Q: Let's take an antibody Fv against a HicB-like antitoxin domain-containing protein from the Terrabacteria group. The target, which may be one domain of the full protein, reads: MRRFAVVLTPDLQDGGYVVTVPSLPGCVTEGDTVEEALANAKDAIALYLQYLNDKGEVPPLDPQSIVATVEVD
The starting binder, heavy chain (HC) then light chain (LC), reads: VH: QVQLVQSGAEVKKPGSSVKVSCRASGGTFNNKPVSWVRQAPGQGLEWMGGILLSLDAIHYAQKFQGRVTITADASTSTAYMELSSLRSEDTAVYYCARSRRNVVIVPGNWKAPFDYWGQGTLVTVSS VL: AIRMTQSPSSVSASVGDRVTITCRASQSIISFLAWYQQKPGKAPKLLIYSASRLESGVPSRFSGSGSGTDFTLTISSLQPEDFATYYCQQYVIYPFTFGPGTKVDIK

Folding the sequences together gives this model.
């Protein structure tokens, strides 16, 4: 079982959430709710990993990402 | 609520071209793929290709490669499909369809179902 | 291109019947499978996406299941407005492809 950090960002124009996967560049999906967005993210990650495998590339190992916020002016 | 309104029915002669328009209203346009799907009389559905403007990505089904051109104009929220060298077997209803649930995987690919459809445009190719 | 097949090609059924339609892909499409309903003279309407997720506004009598290559659409209690043609579609590998359709007629 591999784990991937995901970031859900509210879509102010269309509603719901856009999901990005920091360790998988270009892996993006959406969902109307947090639950749907996370479910769609699982599907997107699975497809991305299959794409990497088909190209003979090695996916990132369990990256153990940390998500934080910082303040700026 | 997204609406897709297509241009009207057309009658064309073999060897000519047709350009069908699809104007979207409601929701965002640039970051949602728009596809073209046709249906010959009494037949099933056939994907022709699609465009995602935000990624400058265009994909065509190989069957139509070389005869179909898909474009879009963000300022008018309008997508276009032009099919050249028309034959009688190109007689069909042509639909535009939008996807709101996309999966964007580098490079420039999307994987999404069609959640909104235009009303369809009948193109008849006959002498 | 991924070949999609559907079974049966048609079914005659009565209001209240349970109807099951199957769809098979020629290679794994994971769960990137949609179901559409189309009535004569109308555009298709999305019912199910991601194999099992109900599109907003679609009655709960519709359900989808399956993954990989074998998928099922079920209508638990057929209503008069459900007489239509149903198409499956894969949306994982270009060109996106549709099944040949299953027509549900009144018995």
């Amino acid at each position: 079982m591999r784990r991937f950090a995901v970031v859900l960002t509210p879509d102010l124009q269309d509603g719901g959430y856009v999901v990005t996967v920091p360790s998988l560049p270009g892996c993006v999906t959406e969902g109307d709710t947090v639950e749907e967005a996370l479910a769609n993210a699982k599907d997107a990650i699975a497809l991305y990993l299959q794409y990497l495998n088909d190209k003979g590339e090695v996916p990132p190992l369990d990256p153990q990402s940390i998500v934080a916020t910082v303040e700026v002016d | 609520q997204v609406q897709l309104v297509q241009s009207g029915a057309e009658v064309k002669k073999p060897g000519s071209s047709v350009k069908v328009s699809c104007r979207a209203s409601g929701g965002t346009f640039n970051n949602k793929p728009v596809s073209w799907v046709r249906q010959a009389p009494g037949q099933g559905l056939e994907w022709m290709g699609g465009i995602l403007l935000s990624l400058d990505a265009i994909h065509y089904a190989q069957k139509f490669q070389g005869r179909v051109t898909i474009t879009a104009d963000a300022s008018t929220s309008t997508a276009y499909m032009e099919l050249s060298s028309l034959r009688s077997e190109d007689t069909a209803v042509y639909y535009c369809a939008r996807s709101r649930r996309n999966v964007v995987i580098v490079p420039g690919n999307w994987k999404a179902p069609f959640d909104y459809w235009g009303q369809g445009t009948l193109v008849t190719v006959s002498s | 291109a991924i070949r999609m097949t559907q079974s049966p090609s048609s079914v005659s059924a009565s209001v209240g019947d349970r109807v099951t339609i199957t769809c098979r892909a020629s290679q794994s499409i994971i769960s990137f499978l949609a179901w559409y309903q189309q009535k004569p003279g109308k555009a298709p309407k999305l019912l199910i996406y991601s194999a099992s997720r109900l599109e907003s506004g679609v009655p709960s009598r519709f359900s989808g299941s399956g993954s990989g290559t074998d998928f099922t659409l079920t209508i638990s209690s057929l209503q008069p407005e459900d007489f239509a043609t149903y198409y499956c579609q894969q949306y994982v590998i270009y060109p996106f492809t549709f099944g040949p359709g299953t027509k549900v007629d009144i018995k």
Where does it sit?

A: On a patch built from target strand residues C27 to E30, helix residues between E36 and Y51, and loops around D14, G26 and D32. It mixes acids (D14, E30, D32, E36, D43) with a greasy area around L47 and Y51. In the starting model, HC K32 forms a salt bridge with target E30, HC R100 and R101 do so with D32, and LC R53 does so with D43. HC P107 and K111, with LC I30, F32 and V92, cover the greasy part. HC and LC residues are counted straight along each chain, not by an antibody numbering scheme. Every structure and verdict here is computed; nothing was measured at the bench.

Q: What's the binding verdict on HC V103->D + HC V106->I, both in CDR-H3?

A: Indifferent: no real change is predicted, so the starting design stays the parent. V103 has only slight contact with target V28 and T29; D103 makes a backbone H-bond to T29. V106 just grazes G26, while I106 packs against Y48 and Y51. Meanwhile LC R53 loses its contacts with A39 and its salt bridge with D43. Perhaps the gains and losses offset each other.

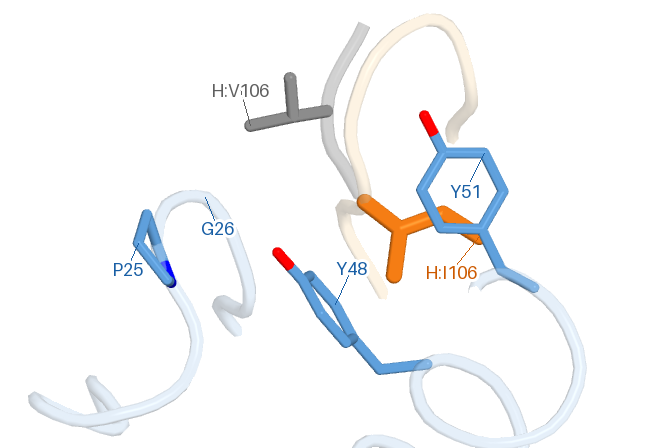
Close-up of HC V106->I with target P25, G26, Y48 and Y51; the old side chain is gray, the new one orange and the target blue. Here and below, any dashes link polar atoms that lie close in one sampled model; the text follows the consensus of the predictions, so the two can differ.

Q: Should I expect HC R100->D + HC P107->I + HC K111->E to leave binding intact, or change it?

A: Change it, for the worse, by prediction; the parent stands. All three are in CDR-H3. In the parent, R100 pairs with target D32, P107 packs on Y51 and K111 lies along L47. The variant has no pose reliable enough to read new contacts. Putting two acids in place of two bases probably suits this acidic surface poorly, but the bundle can't show which replacement matters.

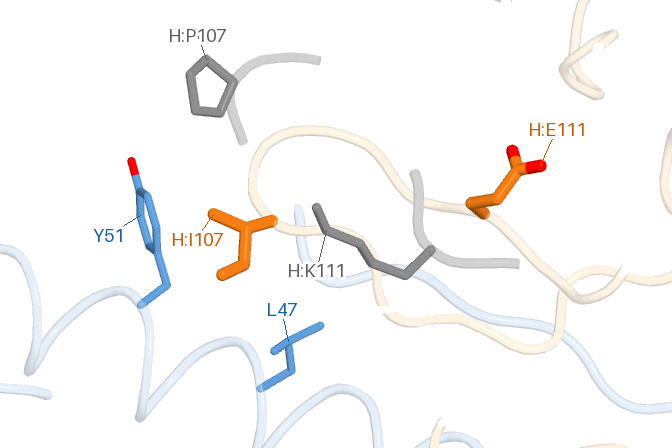
Close-up of HC P107->I and K111->E, laid onto the earlier design's pose, with target L47 and Y51.

Q: For binding to the target, is the HC N31->R + LC I30->N variant an upgrade or a downgrade?

A: Neither; the prediction is a sideways move, and the parent is unchanged. In CDR-H1, N31 sits lightly against target D14, and R31 forms a salt bridge with D11 instead. In CDR-L1, I30 packs on L47, whereas N30 H-bonds to Q50. The likely reading is a trade: new polar contacts for lost greasy cover on L47.

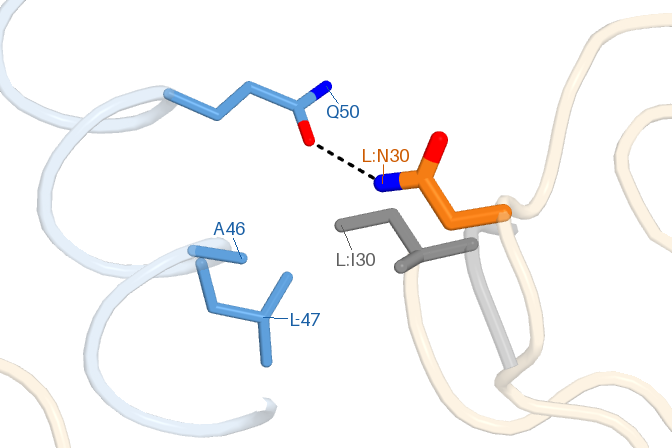
Close-up of LC I30->N with target A46, L47 and Q50.

Q: Does the HC K32->F + HC R100->D + LC V92->S variant outperform the parent at binding?

A: No, it is predicted to underperform, so the parent stays. K32, in CDR-H1, has a salt bridge with target E30, and R100, in CDR-H3, has one with D32. V92, in CDR-L3, packs on L47. The replacements' own contacts can't be read with confidence. Still, two positive charges facing acids are gone, and a small polar serine offers L47 less greasy surface, which plausibly hurts.

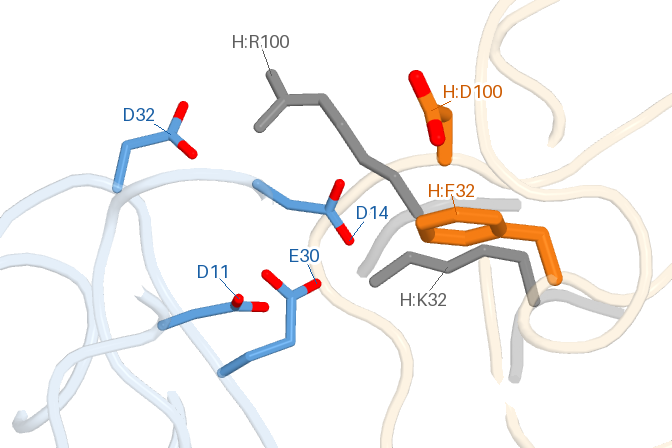
Close-up of HC K32->F and R100->D with target D11, D14, E30 and D32.

Q: Assess whether HC V106->S + LC F32->W damages binding to the target.

A: It does; predicted binding suffers, and the parent is kept. V106 has little contact in the parent, just a touch on target G26. F32, in CDR-L1, does more, packing on D43 and L47. Tryptophan is also aromatic but bulkier, so it may not fit the space phenylalanine fills. With no dependable pose for the variant, that is a guess, and serine could share the blame.

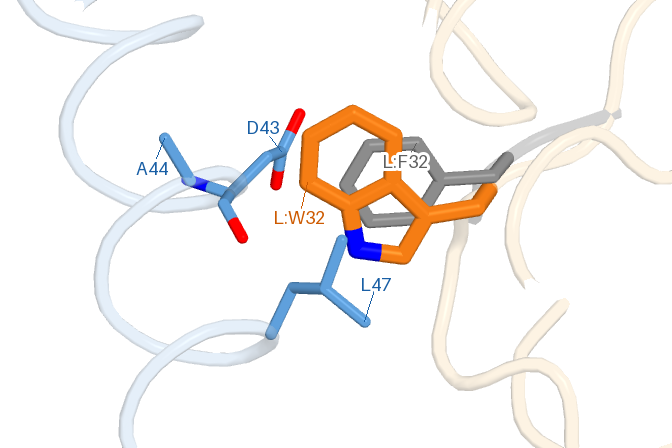
Close-up of LC F32->W with target D43, A44 and L47.

Q: With respect to the target, does the HC R101->A + LC F32->D variant bind more tightly than the parent?

A: No; binding is predicted to be weaker, and the parent remains. R101, in CDR-H3, packs on target D32 and forms a salt bridge with it; alanine has no charge to do that. At LC 32, an aromatic ring beside D43 and L47 becomes an acid, which would probably repel D43 and suit L47 badly. The modelled pose is too uncertain to confirm either effect or divide the loss.

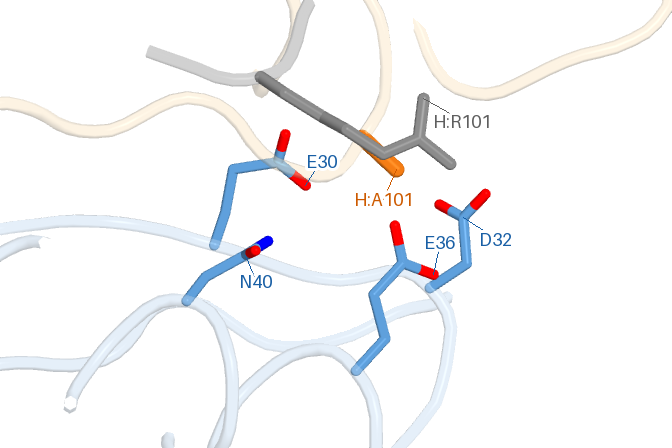
Close-up of HC R101->A with target E30, D32, E36 and N40.

Q: What's the binding verdict on LC Y49->S + LC R53->F?

A: Indifferent: no real change in the prediction, and no new parent. Y49, a framework residue, H-bonds to target E36; S49 has no lasting contact. R53, in CDR-L2, reaches A39, N40 and D43, the last through a salt bridge, while F53 packs on E36 and A39. HC V103 and V106 also gain packing, on T29 and Y51. That shift may compensate for the lost polar contacts.

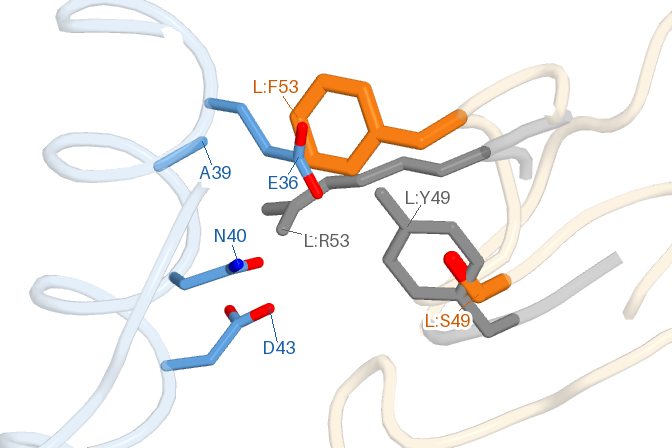
Close-up of LC R53->F and Y49->S with target E36, A39, N40 and D43.

Q: Should I expect HC R100->G + HC V103->Q + HC V106->I to leave binding intact, or change it?

A: Leave it intact, by prediction; the parent carries on. G100 gives up the salt bridge with target D32 and only brushes E30. Q103 gains an H-bond to E30 and a backbone H-bond to T29. I106 packs on L47, Y48 and Y51, far more than V106 touches. The new contacts may be paying for the lost charge pair.

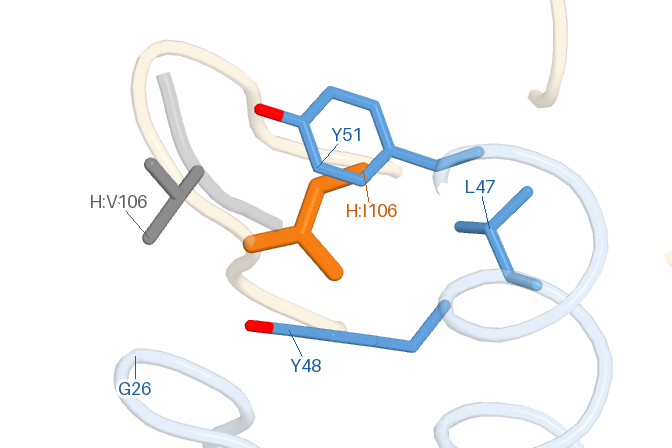
Close-up of HC V106->I, with the old binder laid onto the new pose, and target G26, L47, Y48 and Y51.

Q: For binding to the target, is the HC V103->K + HC V106->I + HC P107->L variant an upgrade or a downgrade?

A: A predicted upgrade, and it becomes the parent. K103 pairs backbone to backbone with target E30. I106 packs on C27, A44 and Y48. L107 keeps P107's packing on Y51, adds Y48 and forms a backbone pairing with G26. N31 also H-bonds to D14, though LC R53 loses A39. More greasy contact probably helps, but I106 was in two variants that changed nothing overall, so it can't claim the gain alone.

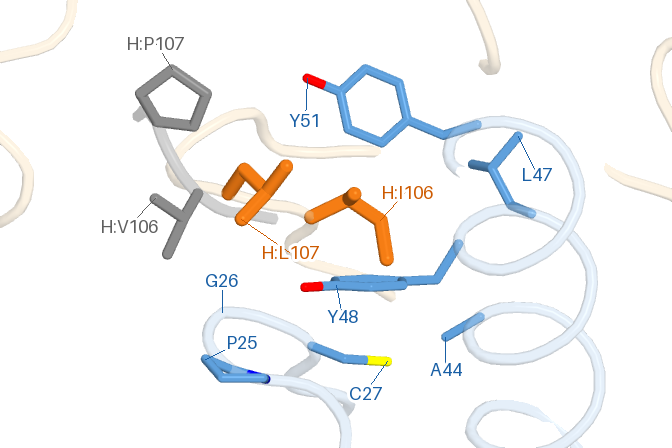
Close-up of HC V106->I and P107->L, with the old binder laid onto the new pose, and target P25, G26, C27, A44, L47, Y48 and Y51.

Q: Does the HC I105->V + HC L107->Y + LC F32->Q variant outperform the parent at binding?

A: No, it is predicted to underperform by a wide margin, so the parent holds. I105 pairs backbone to backbone with target V28, and L107 does so with G26 while packing on Y48 and Y51. LC F32 covers D43 and L47. No trustworthy pose shows what replaces these contacts. Glutamine is polar where a ring met L47, a plausible part of the loss, but not an isolated one.

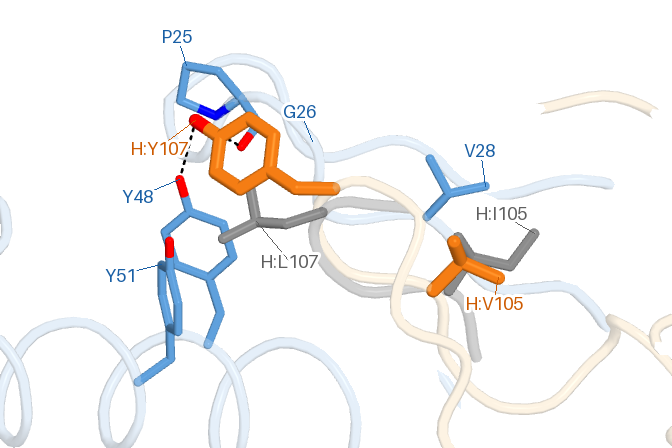
Close-up of HC L107->Y and I105->V with target P25, G26, V28, Y48 and Y51.

Q: Assess whether HC A57->S + HC R100->D damages binding to the target.

A: It doesn't; predicted binding improves greatly, and this is the new parent. The contacts don't explain why. Position 57, in CDR-H2, has no lasting target contact before or after. D100 drops R100's salt bridge with target D32 and only skims E30. K103 gains backbone H-bonds to T29 and E30, while V104 loses packing on T29. R100->D also appeared in two weaker variants, so its company evidently matters.

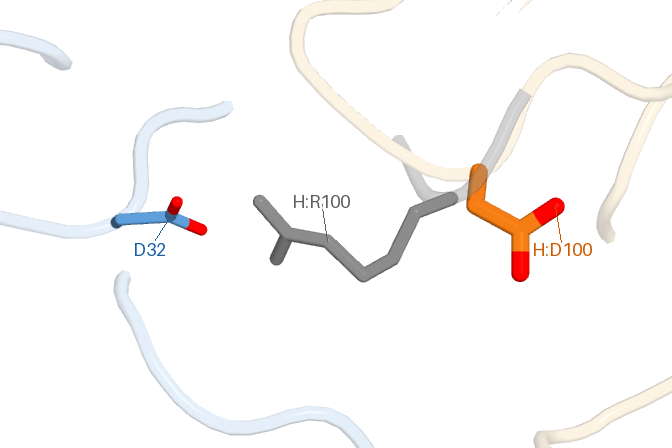
Close-up of HC R100->D with target D32.

Q: With respect to the target, does the HC K111->R + LC E55->Q + LC I93->N variant bind more tightly than the parent?

A: Yes, it is predicted to bind more tightly, and it takes over as parent. R111 packs on target L47 just as K111 does, keeping the positive charge. LC 55, in CDR-L2, and LC 93, in CDR-L3, have no steady target contact with either residue. The listed contacts therefore leave the gain unexplained.

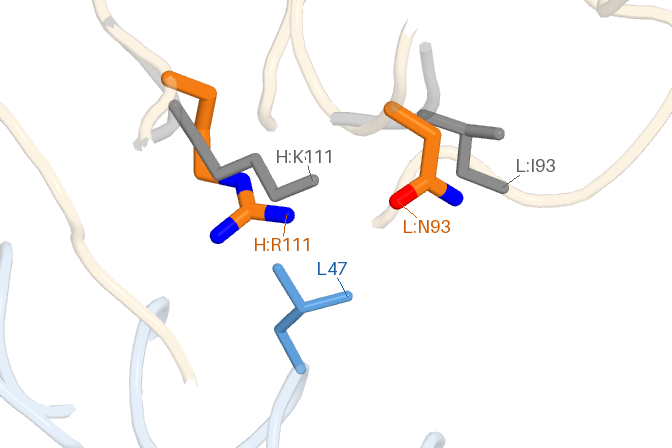
Close-up of HC K111->R and LC I93->N with target L47.

Q: What's the binding verdict on HC N102->D + HC K103->Q + HC L107->R?

A: Unfavorable: much weaker binding is predicted, and the parent stays. D102 keeps N102's H-bonds to target E30 and N40 but brings a like charge near E36. Q103 keeps the backbone H-bonds to T29 and E30 but loses K103's salt bridge with E30. R107 holds L107's contacts and even adds a salt bridge with E57. The charge changes at 102 and 103 may outweigh that addition.

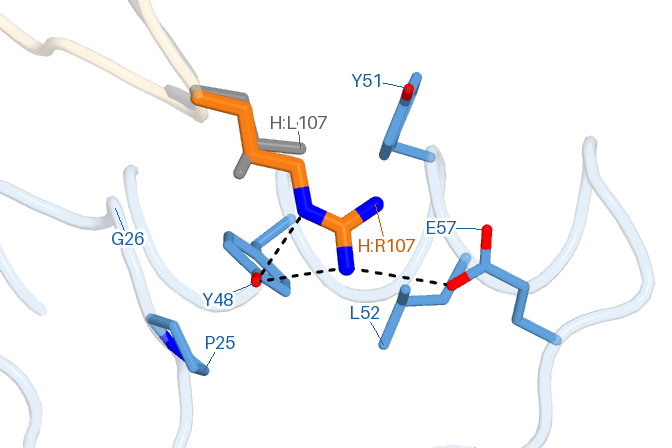
Close-up of HC L107->R with target P25, G26, Y48, Y51, L52 and E57.

Q: Should I expect HC N31->G + HC R101->P + HC I106->L to leave binding intact, or change it?

A: Change it, much for the worse, by prediction; the parent survives. G31 has no side chain to replace N31's H-bond to target D14. P101 still packs on D32 but can't form R101's salt bridge. L106 touches the same C27, A44, L47 and Y48 as I106, so the contacts give no reason to fault it. The lost polar and charged contacts are the likelier cause.

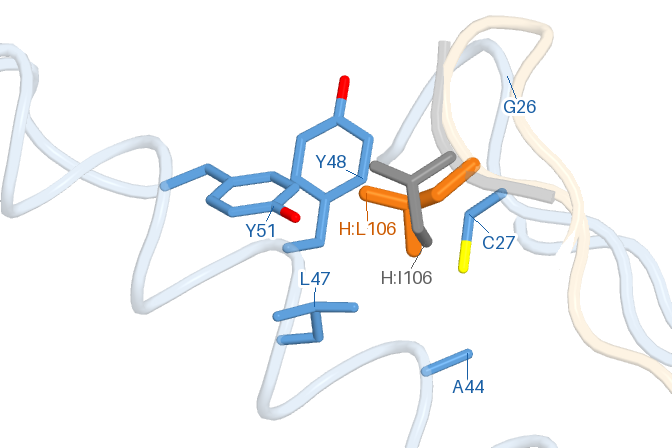
Close-up of HC I106->L with target G26, C27, A44, L47, Y48 and Y51.

Q: For binding to the target, is the HC T28->N + HC R101->Y + HC I106->Q variant an upgrade or a downgrade?

A: A downgrade, and a large one, by prediction; the parent is retained. In CDR-H1, N28 still H-bonds around target Q13 and D14 but loses T28's packing there. Y101 packs on D32 without the salt bridge. Q106 keeps L47 and Y48 but gives up C27 and A44. LC R53 also loses its salt bridge with D43. Less charge pairing and less greasy contact both fit the result.

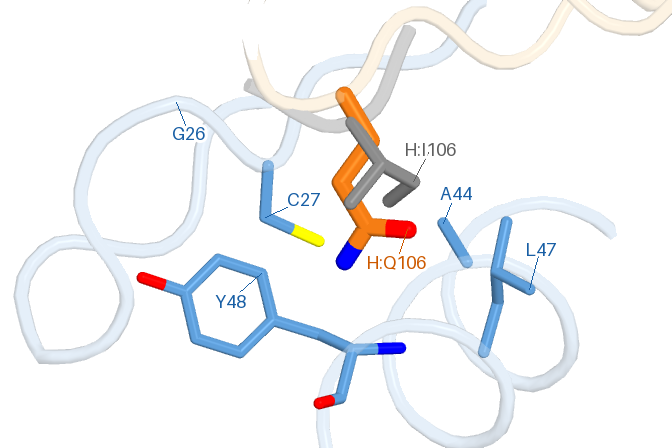
Close-up of HC I106->Q with target G26, C27, A44, L47 and Y48.

Q: Which design finishes best, and what is its sequence?

A: The parent carrying HC A57->S, R100->D, V103->K, V106->I, P107->L and K111->R, with LC E55->Q and I93->N. It is predicted to bind far better than the starting design, with a confident modelled interface: VH: QVQLVQSGAEVKKPGSSVKVSCRASGGTFNNKPVSWVRQAPGQGLEWMGGILLSLDSIHYAQKFQGRVTITADASTSTAYMELSSLRSEDTAVYYCARSDRNKVIILGNWRAPFDYWGQGTLVTVSS VL: AIRMTQSPSSVSASVGDRVTITCRASQSIISFLAWYQQKPGKAPKLLIYSASRLQSGVPSRFSGSGSGTDFTLTISSLQPEDFATYYCQQYVNYPFTFGPGTKVDIK

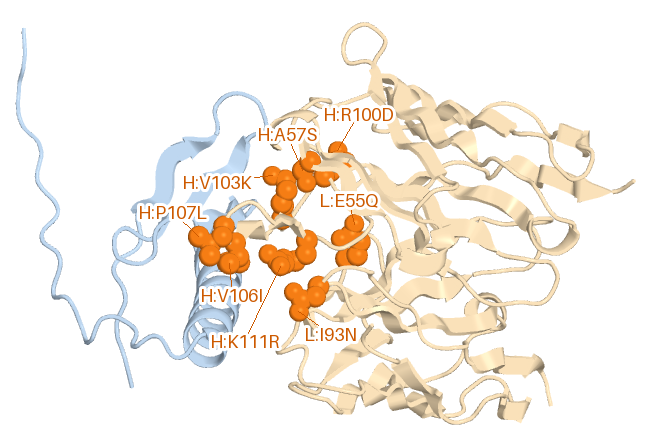
The whole final complex, with the target pale blue, the binder pale orange, and side chains that differ from the start as orange spheres.

Q: So what does this target want from a binder?

A: The predictions favor positive charge facing the acids, with greasy side chains over the helix. HC R101 is the clearest case: alanine, proline and tyrosine each came in a weaker variant, so keep arginine opposite target D32. HC K103 suits E30, and HC K32 is best left basic near D14 and E30. HC 100 is more forgiving, since its effect depends on what accompanies it.

For the greasy part, HC I106 and L107 cover C27, A44, L47, Y48 and Y51. Serine or glutamine at 106 came with losses, and so did leucine, despite equal contacts. LC F32 looks worth keeping over D43 and L47: tryptophan, aspartate and glutamine all sat in weaker variants. HC 111 favors a long basic residue along L47. HC T28 and N31 serve D14, though arginine at 31 was tolerated earlier. LC Y49 and R53 seem more replaceable, having changed together at no predicted cost.

Be wary of adding acids near E36 or D43, of stripping charge opposite D32, and of putting polar groups over L47. Most replacements were tested in company, so these are leanings, not proofs.